# Changing an antibody Fv against the exodeoxyribonuclease 7 small subunit

The target is the exodeoxyribonuclease 7 small subunit from Eubacteriales.

Target sequence: MAAKMTYEQAMARLEEIVTKLDDGSLPLDESIKLFEESTKLASFCNTSLEKAKLKITELSEKQET

Starting Fv, numbered sequentially along each chain: VH: QVQLQQSGAELARPGASVKLSCKASGYREGLTTTNWVKQRTGQGLEWIGEIVEYFDIDYYNEKFKGKATLTADKSSSTAYMQLSSLTSEDSAVYFCTRVNLIPTGGSRSEWYWGQGTLVTVSA VL: QAVVTQESALTTSPGETVTLTCRSSTGAVTRRRFINWVQEKPDHLFTGLIGGTSNRIPGVPARFSGSLIGDKAALTITGAQTEDEAIYFCALLHGVIWVFGGGTKLTVL

A model of the two together, with the target as the first chain:
Amino acid sequence: MAAKMTYEQAMARLEEIVTKLDDGSLPLDESIKLFEESTKLASFCNTSLEKAKLKITELSEKQET
Amino acid sequence: QVQLQQSGAELARPGASVKLSCKASGYREGLTTTNWVKQRTGQGLEWIGEIVEYFDIDYYNEKFKGKATLTADKSSSTAYMQLSSLTSEDSAVYFCTRVNLIPTGGSRSEWYWGQGTLVTVSA
Amino acid sequence: QAVVTQESALTTSPGETVTLTCRSSTGAVTRRRFINWVQEKPDHLFTGLIGGTSNRIPGVPARFSGSLIGDKAALTITGAQTEDEAIYFCALLHGVIWVFGGGTKLTVL
């Protein structure tokens, strides 16, 4: 079974993709693939952040009682 | 540690296709990509392409578009490369490398190499 | 069409420090090229050494170090050993393509 992707790994891959795009002169089809991957990575990161925010809210609510 | 086991040597005729496999074990952290590299006898290394297994997105060196097709099976940690329309120019040793991205830095990676698969194309 | 250039051969002796270099035709090598160093020993045995400018891959001896020197990537072997006799490749990322150098054959006499 493949290991699950972490937030930090997704951010690392996003940084790599930005570097590839910034290097310039890519064929359009390769640029589209990089954009597709970056969109999927960004969605993963947003979901991970929302889960973290919910966890923090749960912990805060338990303390307030 | 990460270990890569590649499929056995291939002997094929011109015009045929072969499918090479690369199975990983001892998996470390997270997001991986599998890269494929060609080494002809007495020559350097050529990068063929990579597949991002988590998203099933593949990228190719223009030189190998139409020649190589990369796929992966996430459940078995196995990547595949199919070489089509074989010619004598495709006779080489083919390596897979698995690249683990390290969580502490985006420019830091660990490359692990398979043992290579010899492909011989003869008439 | 980036070309990555390495010394074709270097000779050193056990205990000495040797530095291998990796140059790109497109300009100075920076950490954004995601420099990788790999060792090839006889019978196609490839072992990754450095992943990124200076990051030693687990299990790689401490005598191997990576750096940037001027416009080039460098692999330094501090206190070379006879088992370090091998061919050393660097790979640099150019766009979506990894470009390998021609390899440096290191002889340890």

Every structure and binding outcome here is a computational prediction, not a measurement.

## Step 1: VH L101I + VL R32N + VL G95I

What do these three loop changes do? Predicted affinity falls sharply, and no reliable pose emerges. In the starting design, VH Leu101 hydrogen-bonds through its backbone to target Gln9 and rests against Arg13. VL Arg32 pairs with target Asp22, and the VL Gly95 backbone bonds to target Asp23. Asparagine cannot keep that salt bridge, but the changes cannot be judged separately.

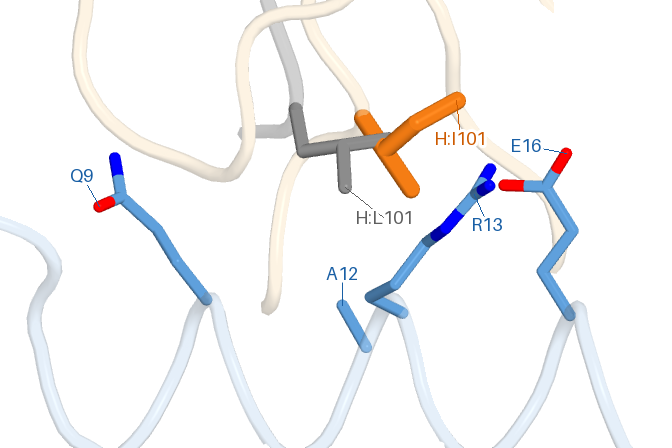
VH L101I overlaid on the earlier pose near target Gln9, Ala12, Arg13 and Glu16, with the old side chain gray, the new one orange and target residues blue. Each close-up shows one of several predicted models, with close polar atoms joined by dashes; the text follows the consensus of the predictions, so the two can differ.

## Step 2: VH E29L + Y59W + P103H

How does a trio spanning all three VH CDRs fare? It badly underperforms the starting design in silico, with no dependable pose. VH Glu29 only grazes target Gln9, and VH Pro103 leans on target Glu8. VH Tyr59 does more, packing against target Lys33 and Leu34 while hydrogen-bonding to Glu37 and the Lys33 backbone. Tryptophan may not reproduce this arrangement, though any of the three could be responsible.

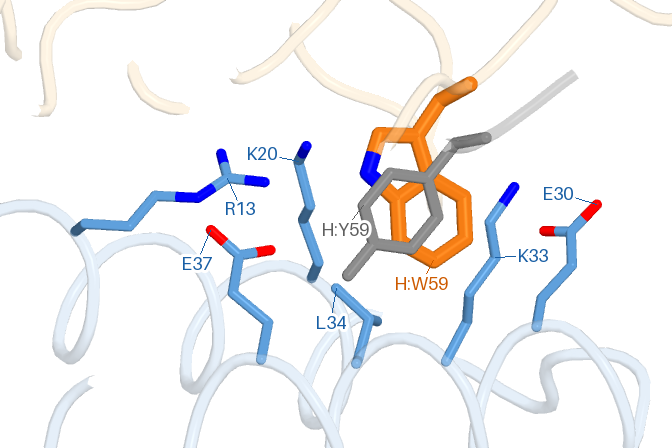
VH Y59W among target Arg13, Lys20, Glu30, Lys33, Leu34 and Glu37.

## Step 3: VH Y59F

What happens with phenylalanine at this CDR-H2 position? The modelled interaction gets much weaker, and the pose becomes uncertain. Only the hydroxyl is removed, which suggests that the hydrogen bonds to target Glu37 and the Lys33 backbone matter more than a ring alone can make up for.

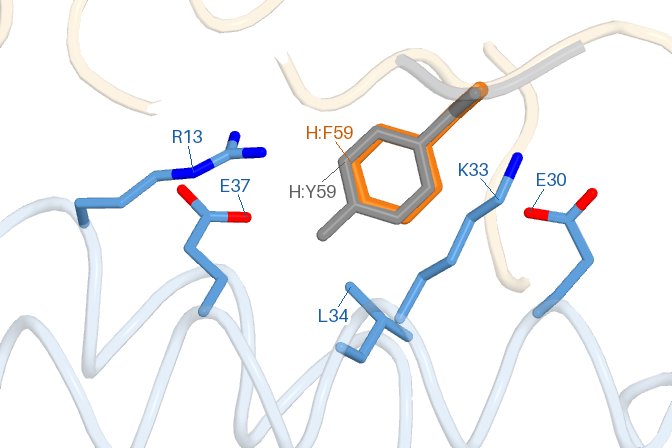
VH Y59F beside target Lys33, Leu34 and Glu37.

## Step 4: VH Y54A + VH I57V + VL R32Y

What if two CDR-H2 side chains shrink while CDR-L1 gains a ring? The combination is predicted to impair binding severely and yields no trustworthy pose. Originally, VH Tyr54 covers target Met5, VH Ile57 lies against target Glu36 and Glu37, and VL Arg32 meets target Thr19 and Asp22. Reduced packing and the missing charge could both contribute.

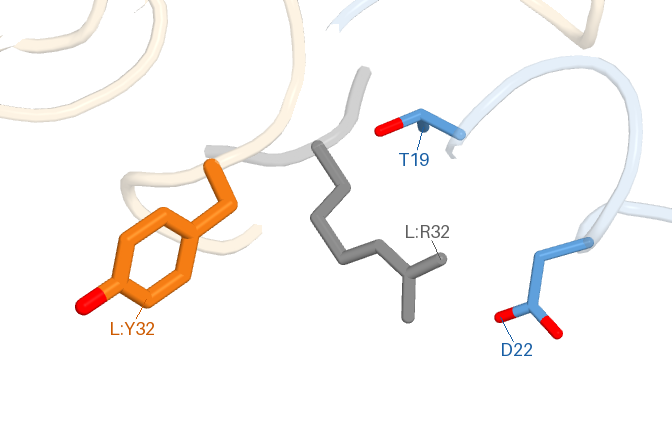
VL R32Y overlaid on the earlier pose near target Thr19 and Asp22.

## Step 5: VH L31I + VH Y59V + VL G95D

How do two branched side chains and an acid affect the model? The variant scores far below the starting design, without a settled pose. VH Leu31 normally contacts target Met5, Gln9 and Arg13. Valine at VH 59 lacks both ring and hydroxyl, while VL Asp95 would put a negative charge near target Asp23. Both look unfavorable, but neither is tested alone.

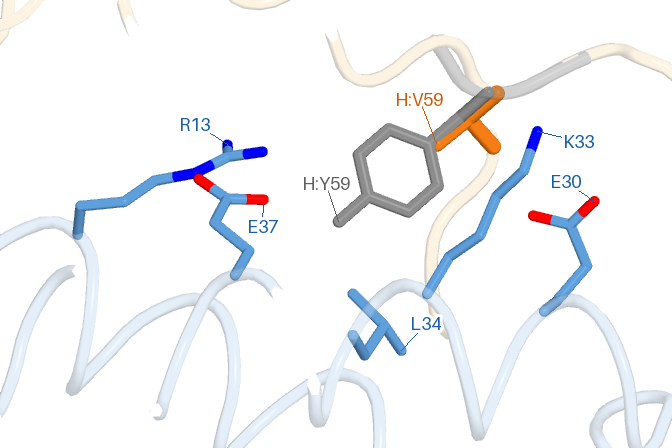
VH Y59V overlaid on the earlier pose near target Lys33, Leu34 and Glu37.

## Step 6: VH Y27G + VH L101Y + VL G95E

What follows from changing CDR-H1, CDR-H3 and CDR-L3 together? Predicted affinity drops steeply, and the Fv cannot be placed reliably. Glycine removes the VH Tyr27 ring that touches target Ala3, and tyrosine adds bulk beside target Arg13. VL Glu95 might also repel target Asp23. Their individual effects remain unknown.

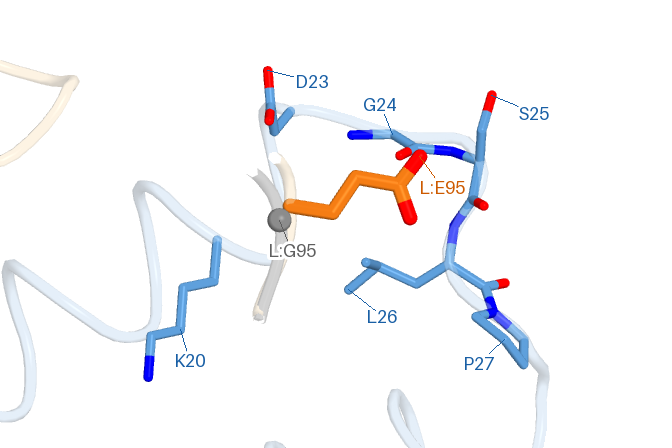
VL G95E overlaid on the earlier pose near target Lys20, Asp23 and Leu26.

## Step 7: VH Y54G

What does glycine do here in CDR-H2? It underperforms in silico, less drastically than the earlier variants, though again with an uncertain pose. Losing the ring that packs against hydrophobic target Met5 is a plausible cause, as is a more flexible loop.

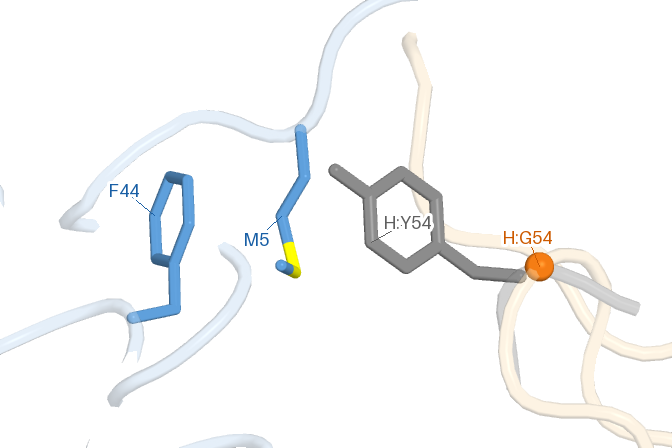
VH Y54G near target Met5 and Phe44.

## Step 8: VH L31V + E50W + F55E

How does the model respond to these CDR-H1 and CDR-H2 changes? The modelled interaction weakens greatly, leaving no credible pose. Valine shortens VH Leu31, and tryptophan cannot make the VH Glu50 salt bridges to target Arg13 and Lys20. Glutamate replaces VH Phe55, whose ring sits against target Met5, Glu37, Lys40 and Leu41. Any of these could be costly.

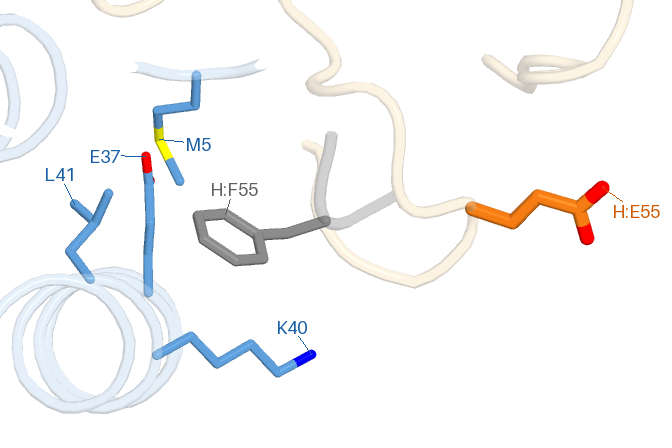
VH F55E overlaid on the earlier pose near target Met5, Glu37, Lys40 and Leu41.

## Step 9: VH L101N

What does a polar side chain do at this CDR-H3 position? Predicted affinity is essentially unchanged, so the starting design stays. VH Asn101 only brushes target Gln9, Ala12, Arg13 and Glu16. Elsewhere, VH Lys65 loses its salt bridge to target Asp29, and VH Glu50 approaches the like-charged target Glu16. Leucine's packing seems dispensable, although the contacts do not explain why these losses cost so little.

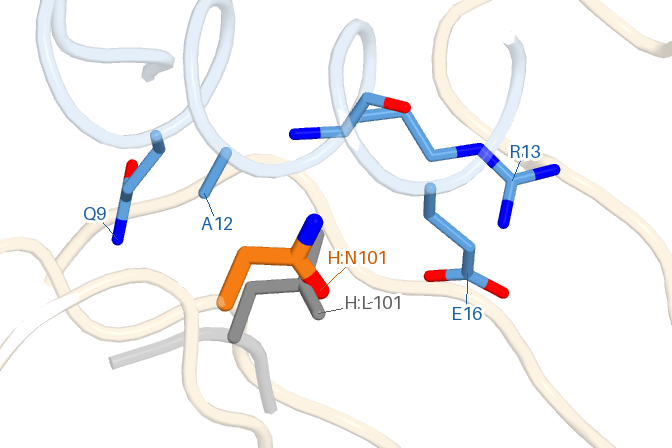
VH L101N beside target Gln9, Ala12, Arg13 and Glu16.

## Step 10: VH P103S

What happens when serine replaces the CDR-H3 proline? The change is predicted to improve binding and is carried forward. Proline packs against target Glu8, whereas serine just skims Ala12. VH Leu31 gains packing with target Gln9, and VH Ile57 with target Lys33, while VH Phe55 leaves target Met5 and VL Val96 leaves target Glu30. Removing proline's constraint may let the Fv settle differently.

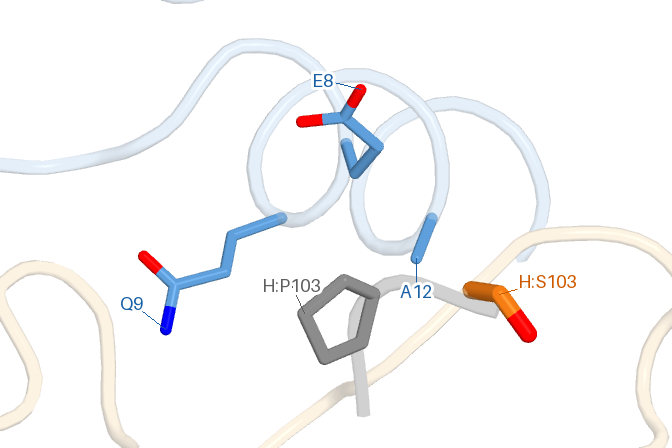
VH P103S near target Glu8, Gln9 and Ala12.

## Step 11: VH L101V

How does valine compare with leucine in CDR-H3? It scores far below the best design so far, and no convincing pose forms. Leucine packs against target Arg13, but lost packing is an incomplete explanation, since asparagine was tolerated in the starting design. Valine's branching next to the backbone may suit this loop poorly, as may isoleucine's in step 1.

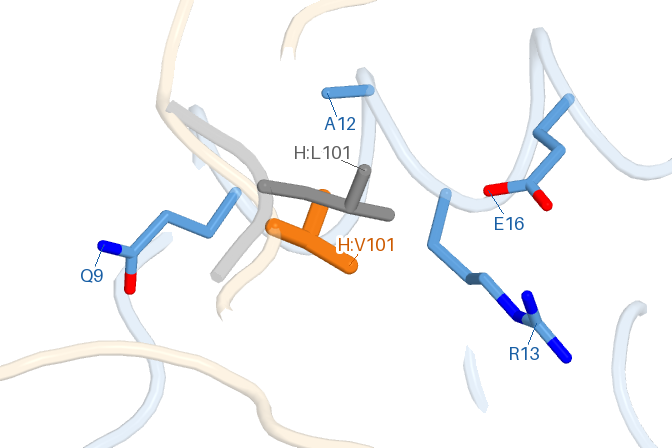
VH L101V near target Gln9, Ala12, Arg13 and Glu16.

## Step 12: VH I57G

What if this CDR-H2 side chain is removed? Predicted affinity plunges, and the pose is no longer reliable. VH Ile57 packs against target Lys33 and Glu37, charged residues whose carbon stems offer nonpolar surface. Glycine probably forfeits that fit and may loosen the loop.

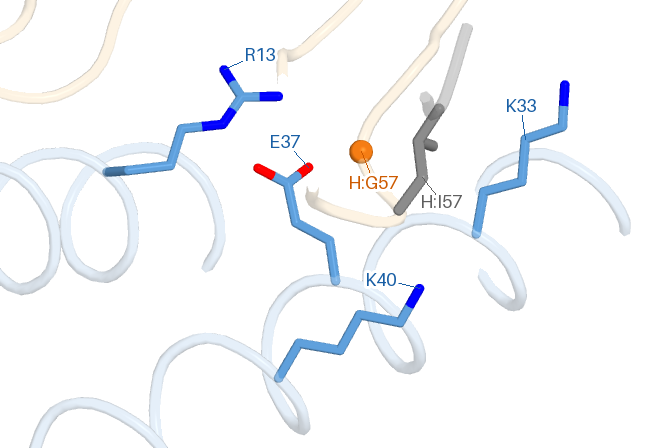
VH I57G overlaid on the earlier pose near target Arg13, Lys33, Glu37 and Lys40.

## Step 13: VL V96N

How does an amide fare in CDR-L3? It outperforms the best design so far in silico and is kept alongside VH P103S. Valine packs against target Lys20 and Leu26. Asparagine keeps the Leu26 contact and hydrogen-bonds to target Glu30, which also gains packing from VH Tyr59 and a backbone hydrogen bond from VH Tyr60. A hydrogen-bond donor appears to suit this acidic spot.

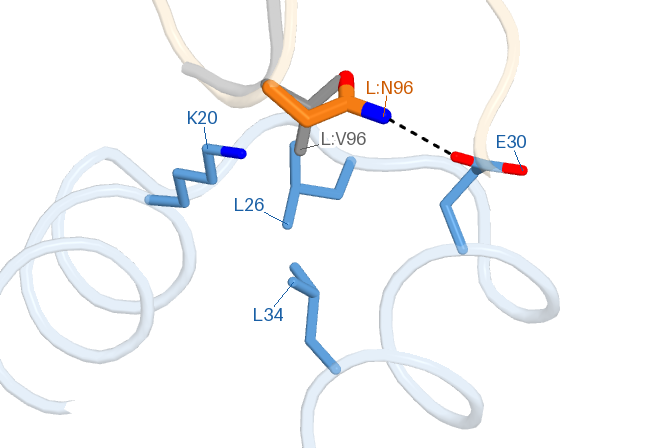
VL V96N among target Lys20, Leu26, Glu30 and Leu34.

## Step 14: VH L101Y

What does this tyrosine do on its own? The modelled interaction becomes far weaker than in the best design so far. Yet VH Tyr101 keeps leucine's packing against target Ala12 and Arg13, reaches Glu16, and hydrogen-bonds to Arg13 and Glu16. VH Asp58 loses its salt bridge to target Lys33, but the contacts do not clearly account for so large a fall.

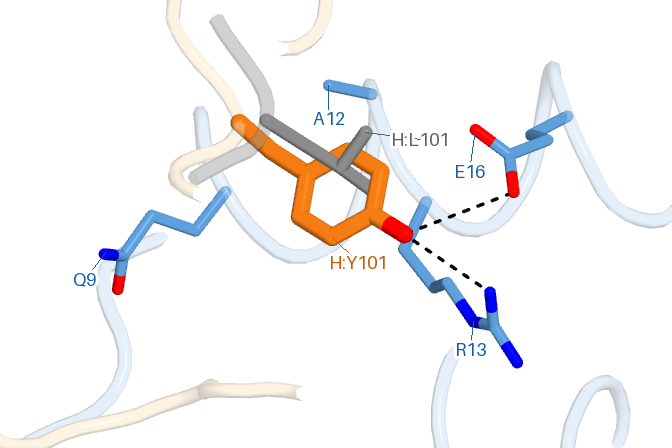
VH L101Y beside target Gln9, Ala12, Arg13 and Glu16.

## Step 15: VH L31F + G106P + S107R

What comes of a CDR-H1 ring with two CDR-H3 changes? The variant scores about level with the best design so far and is not kept. VH Phe31 adds target Arg13 to leucine's packing partners, Met5 and Gln9, but loses the backbone hydrogen bond to Gln9. VH Pro106, like glycine, only grazes target Glu15, and VH Arg107 gains just a faint contact with target Thr19.

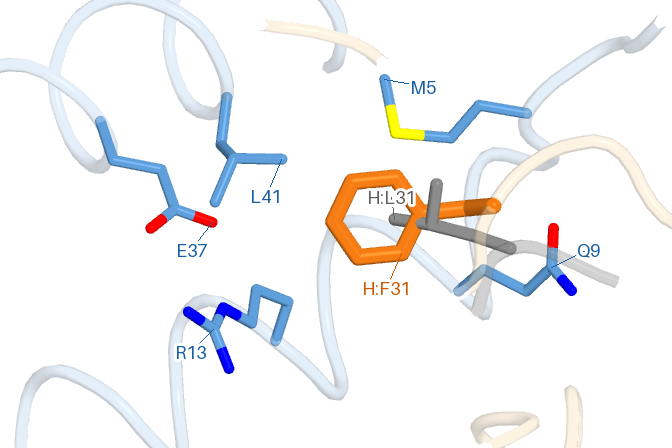
VH L31F near target Met5, Gln9 and Arg13.

## Step 16: VH L31F + L101Y + S109R

What happens when both rings join a CDR-H3 arginine? Predicted affinity rises, and all three changes are kept. VH Phe31 packs against target Met5, Gln9 and Arg13, retaining the backbone bond to Gln9. VH Tyr101 extends beyond leucine's Ala12 and Arg13 contacts, hydrogen-bonding to target Gln9, Arg13 and Glu16.

Where VH Ser109 had no lasting contact, arginine bonds to the target Ala12 backbone and forms a salt bridge with Glu16. It may offset the acidic VH Glu50, now close to target Glu16. Arginine is never tested alone, so the gain belongs to the combination.

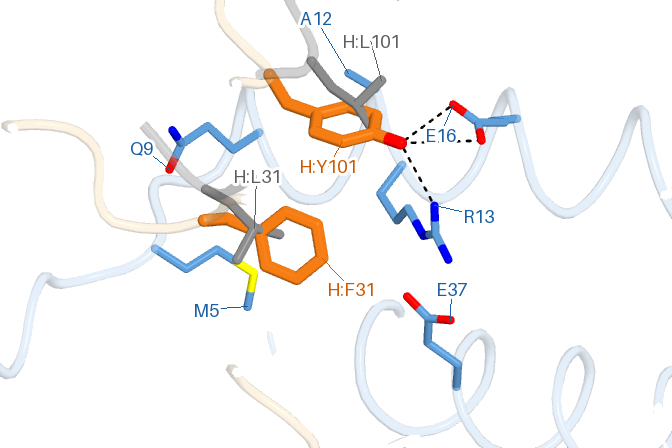
VH L101Y and L31F near target Met5, Gln9, Ala12, Arg13 and Glu16.

## What the target wants from a binder

The best design overall carries VH L31F + L101Y + P103S + S109R and VL V96N. It far outperforms the starting design in silico and has a confidently predicted interface.

Final sequence: VH: QVQLQQSGAELARPGASVKLSCKASGYREGFTTTNWVKQRTGQGLEWIGEIVEYFDIDYYNEKFKGKATLTADKSSSTAYMQLSSLTSEDSAVYFCTRVNYISTGGSRREWYWGQGTLVTVSA VL: QAVVTQESALTTSPGETVTLTCRSSTGAVTRRRFINWVQEKPDHLFTGLIGGTSNRIPGVPARFSGSLIGDKAALTITGAQTEDEAIYFCALLHGNIWVFGGGTKLTVL

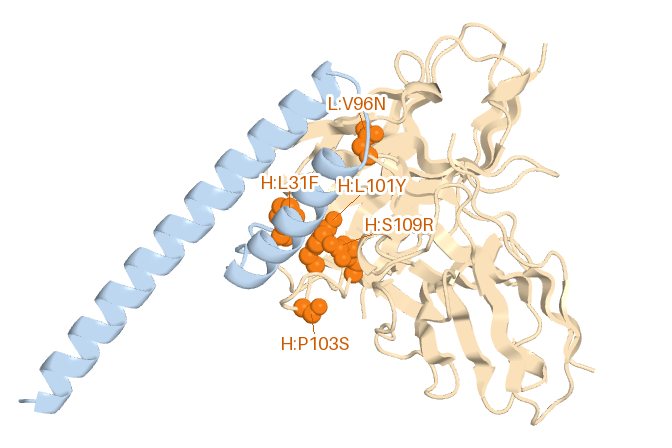
The final complex, with the target pale blue, the binder pale orange and side chains that differ from the start as orange spheres.

The predictions favor keeping CDR-H2 against the target helix bearing Lys33 and Glu37. Single changes support a hydroxyl-bearing ring at VH 59, nonpolar bulk at VH 57 and a ring at VH 54 beside target Met5. They also favor serine over proline at VH 103, and asparagine at VL 96 facing target Glu30. Around target Gln9 to Glu16, they favor VH Phe31, Tyr101 and Arg109 as a set.

The final model also retains VH Phe55 against target Leu41 and a series of complementary charges. VH Glu50 meets target Arg13 and Lys20, VH Asp58 meets Lys33, and VH Lys65 meets Asp29 and Glu30. VL Arg31, Arg32 and Arg33 face target Glu15, Asp22 and Asp23. None of these is tested individually.

The predictions argue against removing the VH Tyr59 hydroxyl, placing glycine at VH 54 or 57, and introducing valine or an unaccompanied tyrosine at VH 101. Replacing VL Gly95, especially with an acid near target Asp23, also looks risky, although that evidence comes only from combined changes.